Biochemist: The target is an HTH cro/C1-type domain-containing protein from Actinomycetota: MLTDVKIDGVKVRTAREENFFSQRELADKAGINHNTVWRIEGGDSIEVHPRTIRKLAEALSVDPASLTPGQ

The starting antibody Fv, numbered sequentially along each chain, is: VH: QVQLVQSGAEVKKPGSSVKVSCKASGGSFSTNVIGWVRQAPGQGLEWVGSVNTKNGLTNYARKFQGRVTITADKSSNIAYMELTSLRFEDTAVYYCARRISPSDLRGYRISPRNLLVWGQGTTVTVSS VL: QSALTQPPSASGSPGQSVTISCTGTYNDVGGYKYVSWYQQHAGKVPKLMIFEYSKRPSGVPDRFSGSKSGNTASLTVSGLQAEDEADYYCSSLNDDTPAPVFGGGTKLTVL

Structural biologist: All structures and effects here come from comparing computed predictions, not from measurements.

Biochemist: The first design is heavy P102→Y/light Y34→L. The proline has no steady target contact, while the tyrosine hydrogen-bonds to target R13 and lies against it. Would you rate the pair positive, negative or null for affinity?

Structural biologist: Null, most likely, by the prediction, so the start remains the running best. Neither new residue holds a contact, and heavy N55 loses its hydrogen bond to target N19. The tyrosine's hold on target R13 seems dispensable here.

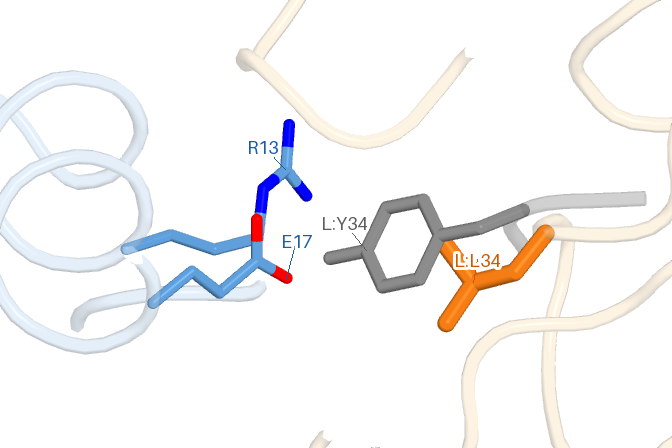
Light Y34→L near target R13 and E17, with the old side chain gray, the new one orange and the target blue. The close-ups each come from a single predicted structure, whose polar contacts are dashed; the text counts only contacts that most of the models share.

Biochemist: Heavy N52 hydrogen-bonds to the backbone of target E18 and rests against target F20; heavy S103 and light E52 have no steady contacts. Does heavy N52→Y/heavy S103→E/light E52→D help or hurt?

Structural biologist: It's predicted to hurt badly, leaving no reliable pose. Tyrosine may be too large to fit where asparagine reaches the backbone, though the other mutations could contribute.

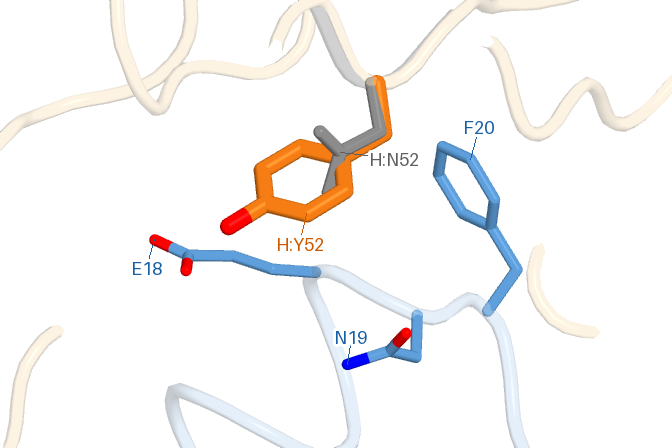
Heavy N52→Y overlaid on the earlier pose, beside target E18, N19 and F20.

Biochemist: Can you tell me whether heavy S101→P/light P98→G improves or worsens binding? The serine has no regular partner, but the proline sits against target F20 and F21.

Structural biologist: Worsens it, in the model, and the placement becomes uncertain. Glycine probably removes nonpolar contact with those rings, while the added proline could distort CDR-H3.

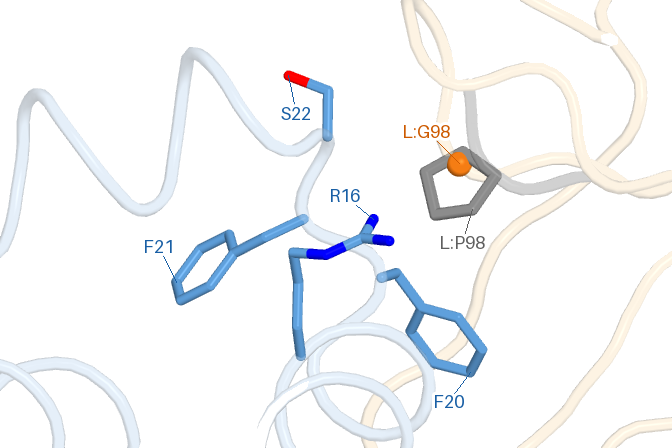
Light P98→G with target R16, F20, F21 and S22.

Biochemist: Heavy L57 leans on target N19 and F20, and heavy T58 grazes that same ring. How would you rate heavy L57→Y/heavy T58→D for affinity?

Structural biologist: Strongly negative is the prediction, with no dependable contacts to read. A larger side chain may crowd target F20, and aspartate would put a charge beside a nonpolar surface.

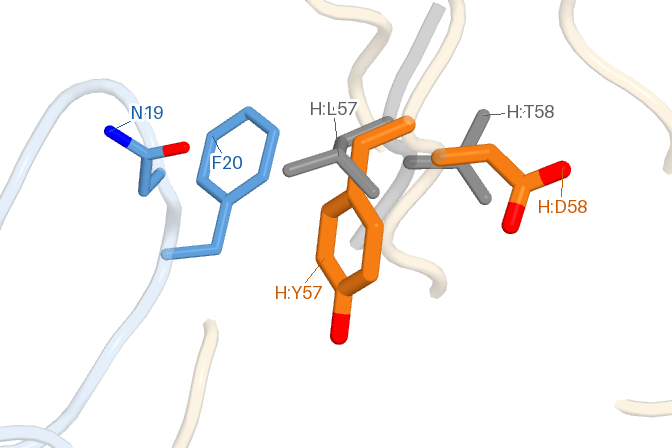
Heavy L57→Y/heavy T58→D superimposed on the earlier pose, near target N19 and F20.

Biochemist: Take that leucine again, along with the noncontacting heavy S103. Does heavy L57→P/heavy S103→G help or hurt?

Structural biologist: Hurts, as computed, and the binding mode is unresolved. Proline lacks leucine's reach and constrains the backbone, so it may uncover target F20. The glycine could also loosen CDR-H3.

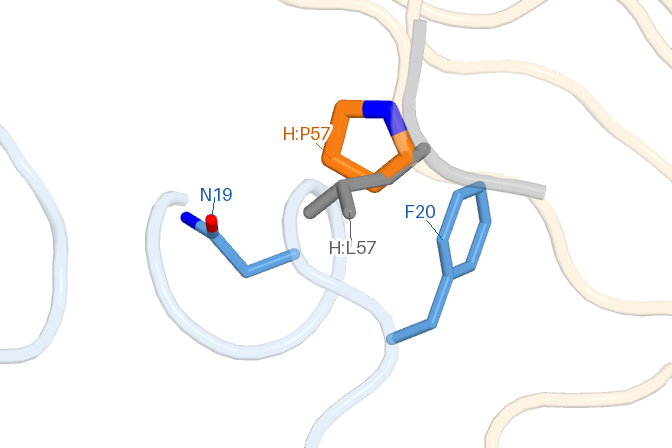
Heavy L57→P beside target N19 and F20.

Biochemist: Heavy L57→F/heavy S103→E/light D95→R changes those two positions plus an aspartate that forms a salt bridge with target R16. Does binding improve or worsen?

Structural biologist: Predicted binding worsens greatly, without a trustworthy pose. Arginine would turn attraction to target R16 into repulsion, and phenylalanine may fit poorly in leucine's place. Their shares can't be separated.

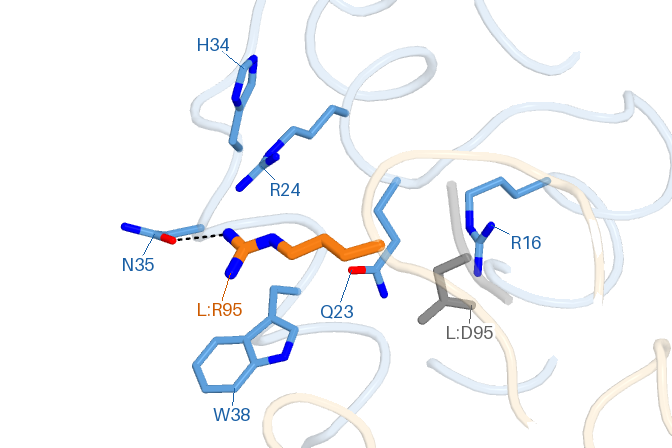
Light D95→R with target residues including R16, Q23 and W38.

Biochemist: Rate heavy S101→N/heavy S103→N/light K33→S for me. Neither serine holds a contact, and the lysine only brushes target E41 and G42.

Structural biologist: Negative, most likely, for modelled affinity. The antibody can't be placed confidently, and those sparse original contacts don't explain the loss.

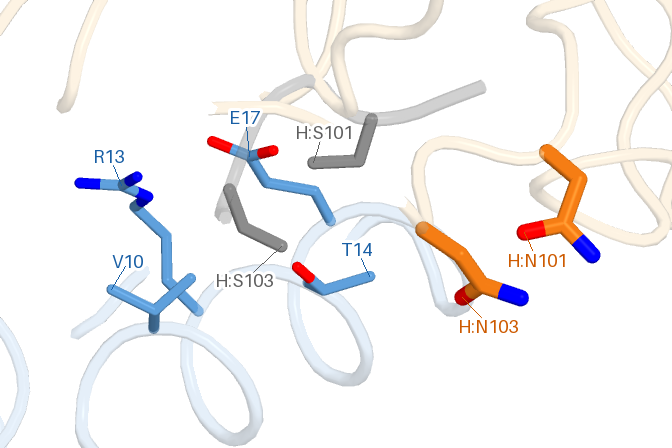
Heavy S101→N/heavy S103→N laid over the earlier pose, with target V10, R13, T14 and E17.

Biochemist: Heavy N55 hydrogen-bonds to target N19, and light D95 pairs with target R16. Does heavy N55→F/light D95→L help or hurt?

Structural biologist: It's expected to hurt a great deal, and no clear pose emerges. Both replacements are hydrophobic and can't make those polar interactions, which plausibly accounts for the drop.

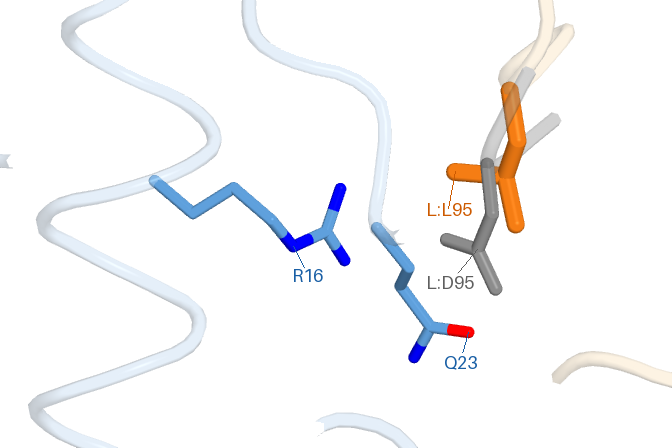
Light D95→L overlaid on the earlier pose, near target R16 and Q23.

Biochemist: Does light Y34→H/light D96→S improve or worsen binding? That's the tyrosine on target R13, plus an aspartate that skims target S22.

Structural biologist: Neither; the prediction looks neutral, so the start is still the running best. Serine skims target S22 too, while histidine makes no steady contact. Again, the tyrosine appears replaceable.

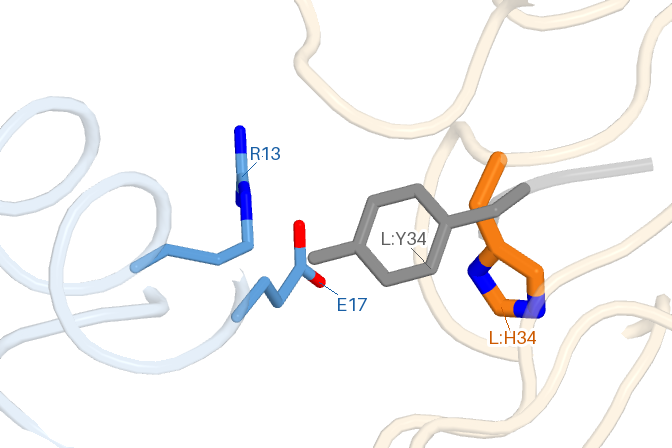
Light Y34→H beside target R13 and E17.

Biochemist: How do you rate heavy V51→A/heavy N52→V/heavy L57→F? All three meet target F20, the valine only faintly; the asparagine also bonds to target E18's backbone, and the leucine touches target N19.

Structural biologist: Strongly negative for predicted affinity, with the pose uncertain. Valine's side chain can't supply that hydrogen bond, and phenylalanine may crowd target F20. This stretch of CDR-H2 seems closely fitted, although no mutation is tested alone.

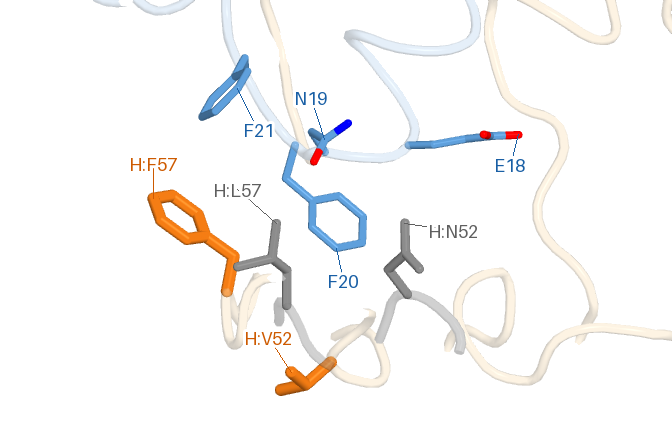
Heavy N52→V/heavy L57→F superimposed on the earlier pose, with target E18 through F21.

Biochemist: Neither heavy I110 nor light G30 has a steady target contact. Does heavy I110→Y/light G30→M help or hurt?

Structural biologist: Helps, according to the model, and both mutations enter the running best. The tyrosine lightly touches target V10 and R13, the methionine holds no contact, and heavy R99 gains a salt bridge with target E17. Perhaps CDR-H3 settles better against that helix, but neither mutation can take sole credit.

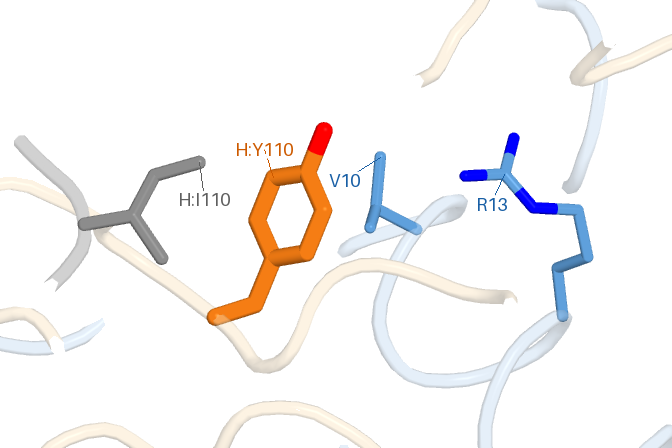
Heavy I110→Y near target V10 and R13, with the old binder laid onto the new pose.

Biochemist: On that background, heavy V51 grazes target F20, heavy N59 lies against it, and heavy R99 has its new salt bridge. Does heavy V51→L/heavy N59→D/heavy R99→M improve or worsen binding?

Structural biologist: Worsens it sharply, by the prediction, leaving no credible pose. Methionine can't pair with target E17, and burying aspartate against target F20 is probably costly.

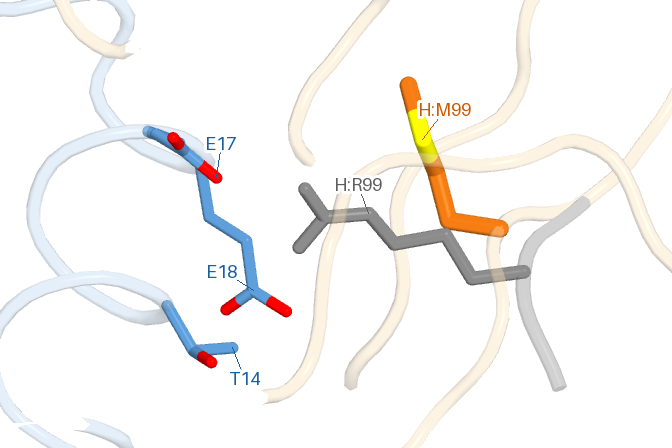
Heavy R99→M overlaid on the earlier pose, with target T14, E17 and E18.

Biochemist: Heavy N32 nestles against target E18 and hydrogen-bonds to it, while heavy Y110 brushes target V10 and R13. What's your rating for heavy N32→E/heavy Y110→E?

Structural biologist: Very negative for computed affinity, with no settled placement. Glutamate at heavy 32 would face the acidic target E18, so repulsion is plausible. Losing the aromatic ring may add to it.

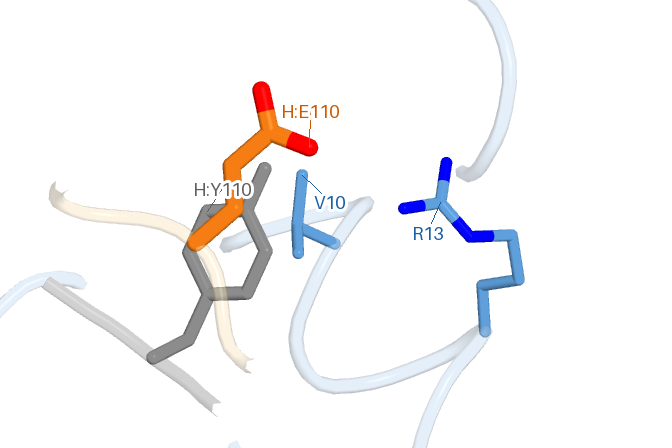
Heavy Y110→E laid over the earlier pose, beside target V10 and R13.

Biochemist: Does light V35→F/light P98→I help or hurt? The valine has no steady contact, and the proline now rests on target F20, F21 and S22.

Structural biologist: It's predicted to help, and both are carried forward. Isoleucine keeps those contacts and adds target E17, while phenylalanine has no steady target partner. Fuller packing at light 98 is a reasonable explanation, though the phenylalanine could act indirectly.

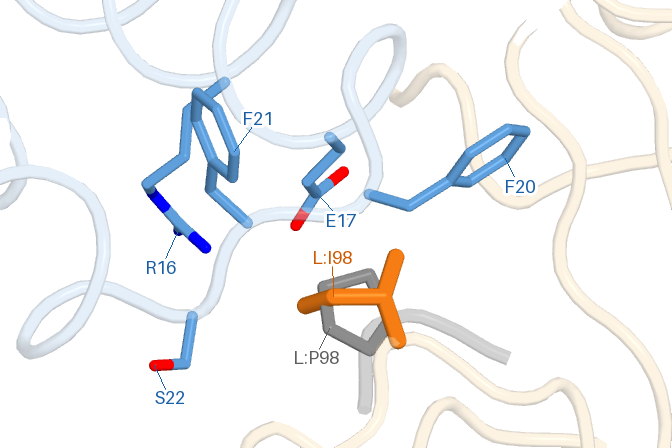
Light P98→I among target R16, E17, F20, F21 and S22.

Biochemist: In this running best, light D95 merely grazes target S22, and heavy D104 and light A99 hold no contacts. Does heavy D104→E/light D95→E/light A99→S improve or worsen binding?

Structural biologist: Improves it, in the model, so all three are kept. Heavy E104 and light S99 make no steady contacts, and light E95 sits near target E17, a like charge. The contacts don't explain this gain.

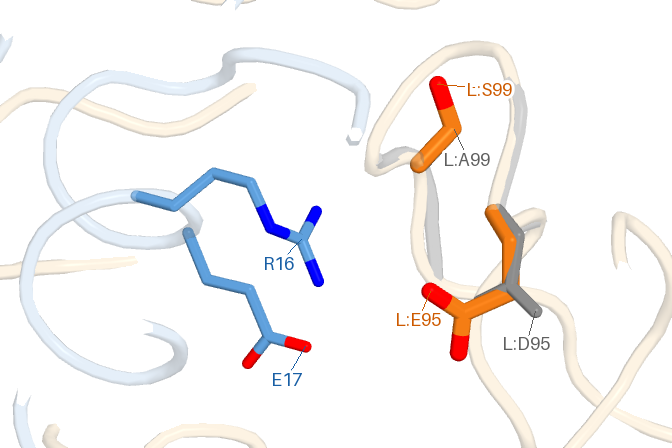
Light D95→E/light A99→S near target R16 and E17.

Biochemist: Which design is best overall?

Structural biologist: That one, combining heavy D104→E/I110→Y with light G30→M/V35→F/D95→E/P98→I/A99→S. It's predicted to be far better than the start, with moderate confidence in the interface: VH: QVQLVQSGAEVKKPGSSVKVSCKASGGSFSTNVIGWVRQAPGQGLEWVGSVNTKNGLTNYARKFQGRVTITADKSSNIAYMELTSLRFEDTAVYYCARRISPSELRGYRYSPRNLLVWGQGTTVTVSS VL: QSALTQPPSASGSPGQSVTISCTGTYNDVMGYKYFSWYQQHAGKVPKLMIFEYSKRPSGVPDRFSGSKSGNTASLTVSGLQAEDEADYYCSSLNEDTISPVFGGGTKLTVL

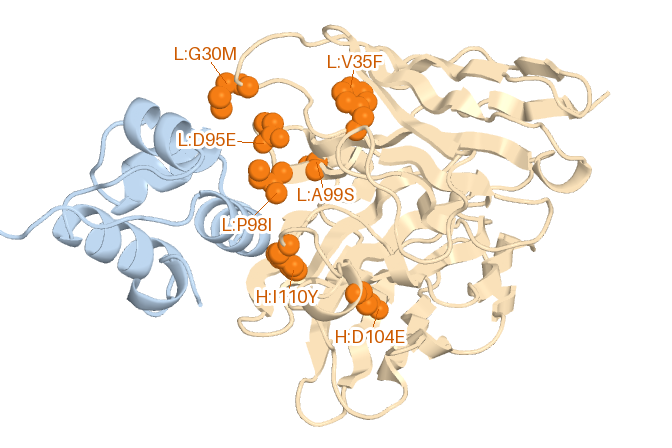
The whole final complex, target pale blue and binder pale orange, with side chains that differ from the start as orange spheres.

Biochemist: So what does this target want from a binder?

Structural biologist: The predictions favor a snug enclosure for target F20, built from heavy V33, S50, L57 and N59 and light I98, with aliphatic side chains at heavy 57 and light 98. Beside it they favor small hydrogen-bonding amides: heavy N32 for target E18, heavy N52 for that residue's backbone, and heavy N55 for target N19.

Around the helix, the final model places heavy Y110 and P112 against target T14. Its salt bridges join heavy R109 to target D8, light E52 to target R13, and heavy R113, rather than heavy R99, to target E17. Light 34 looks tolerant, while light 95 fares best in designs that keep it acidic, even though its original salt bridge disappears.

The predictions disfavor designs with aromatics at heavy 52, 55 or 57, proline at heavy 57, glycine at light 98, or new acids beside target E18 and F20. Every mutation comes with others, so each preference remains an inference.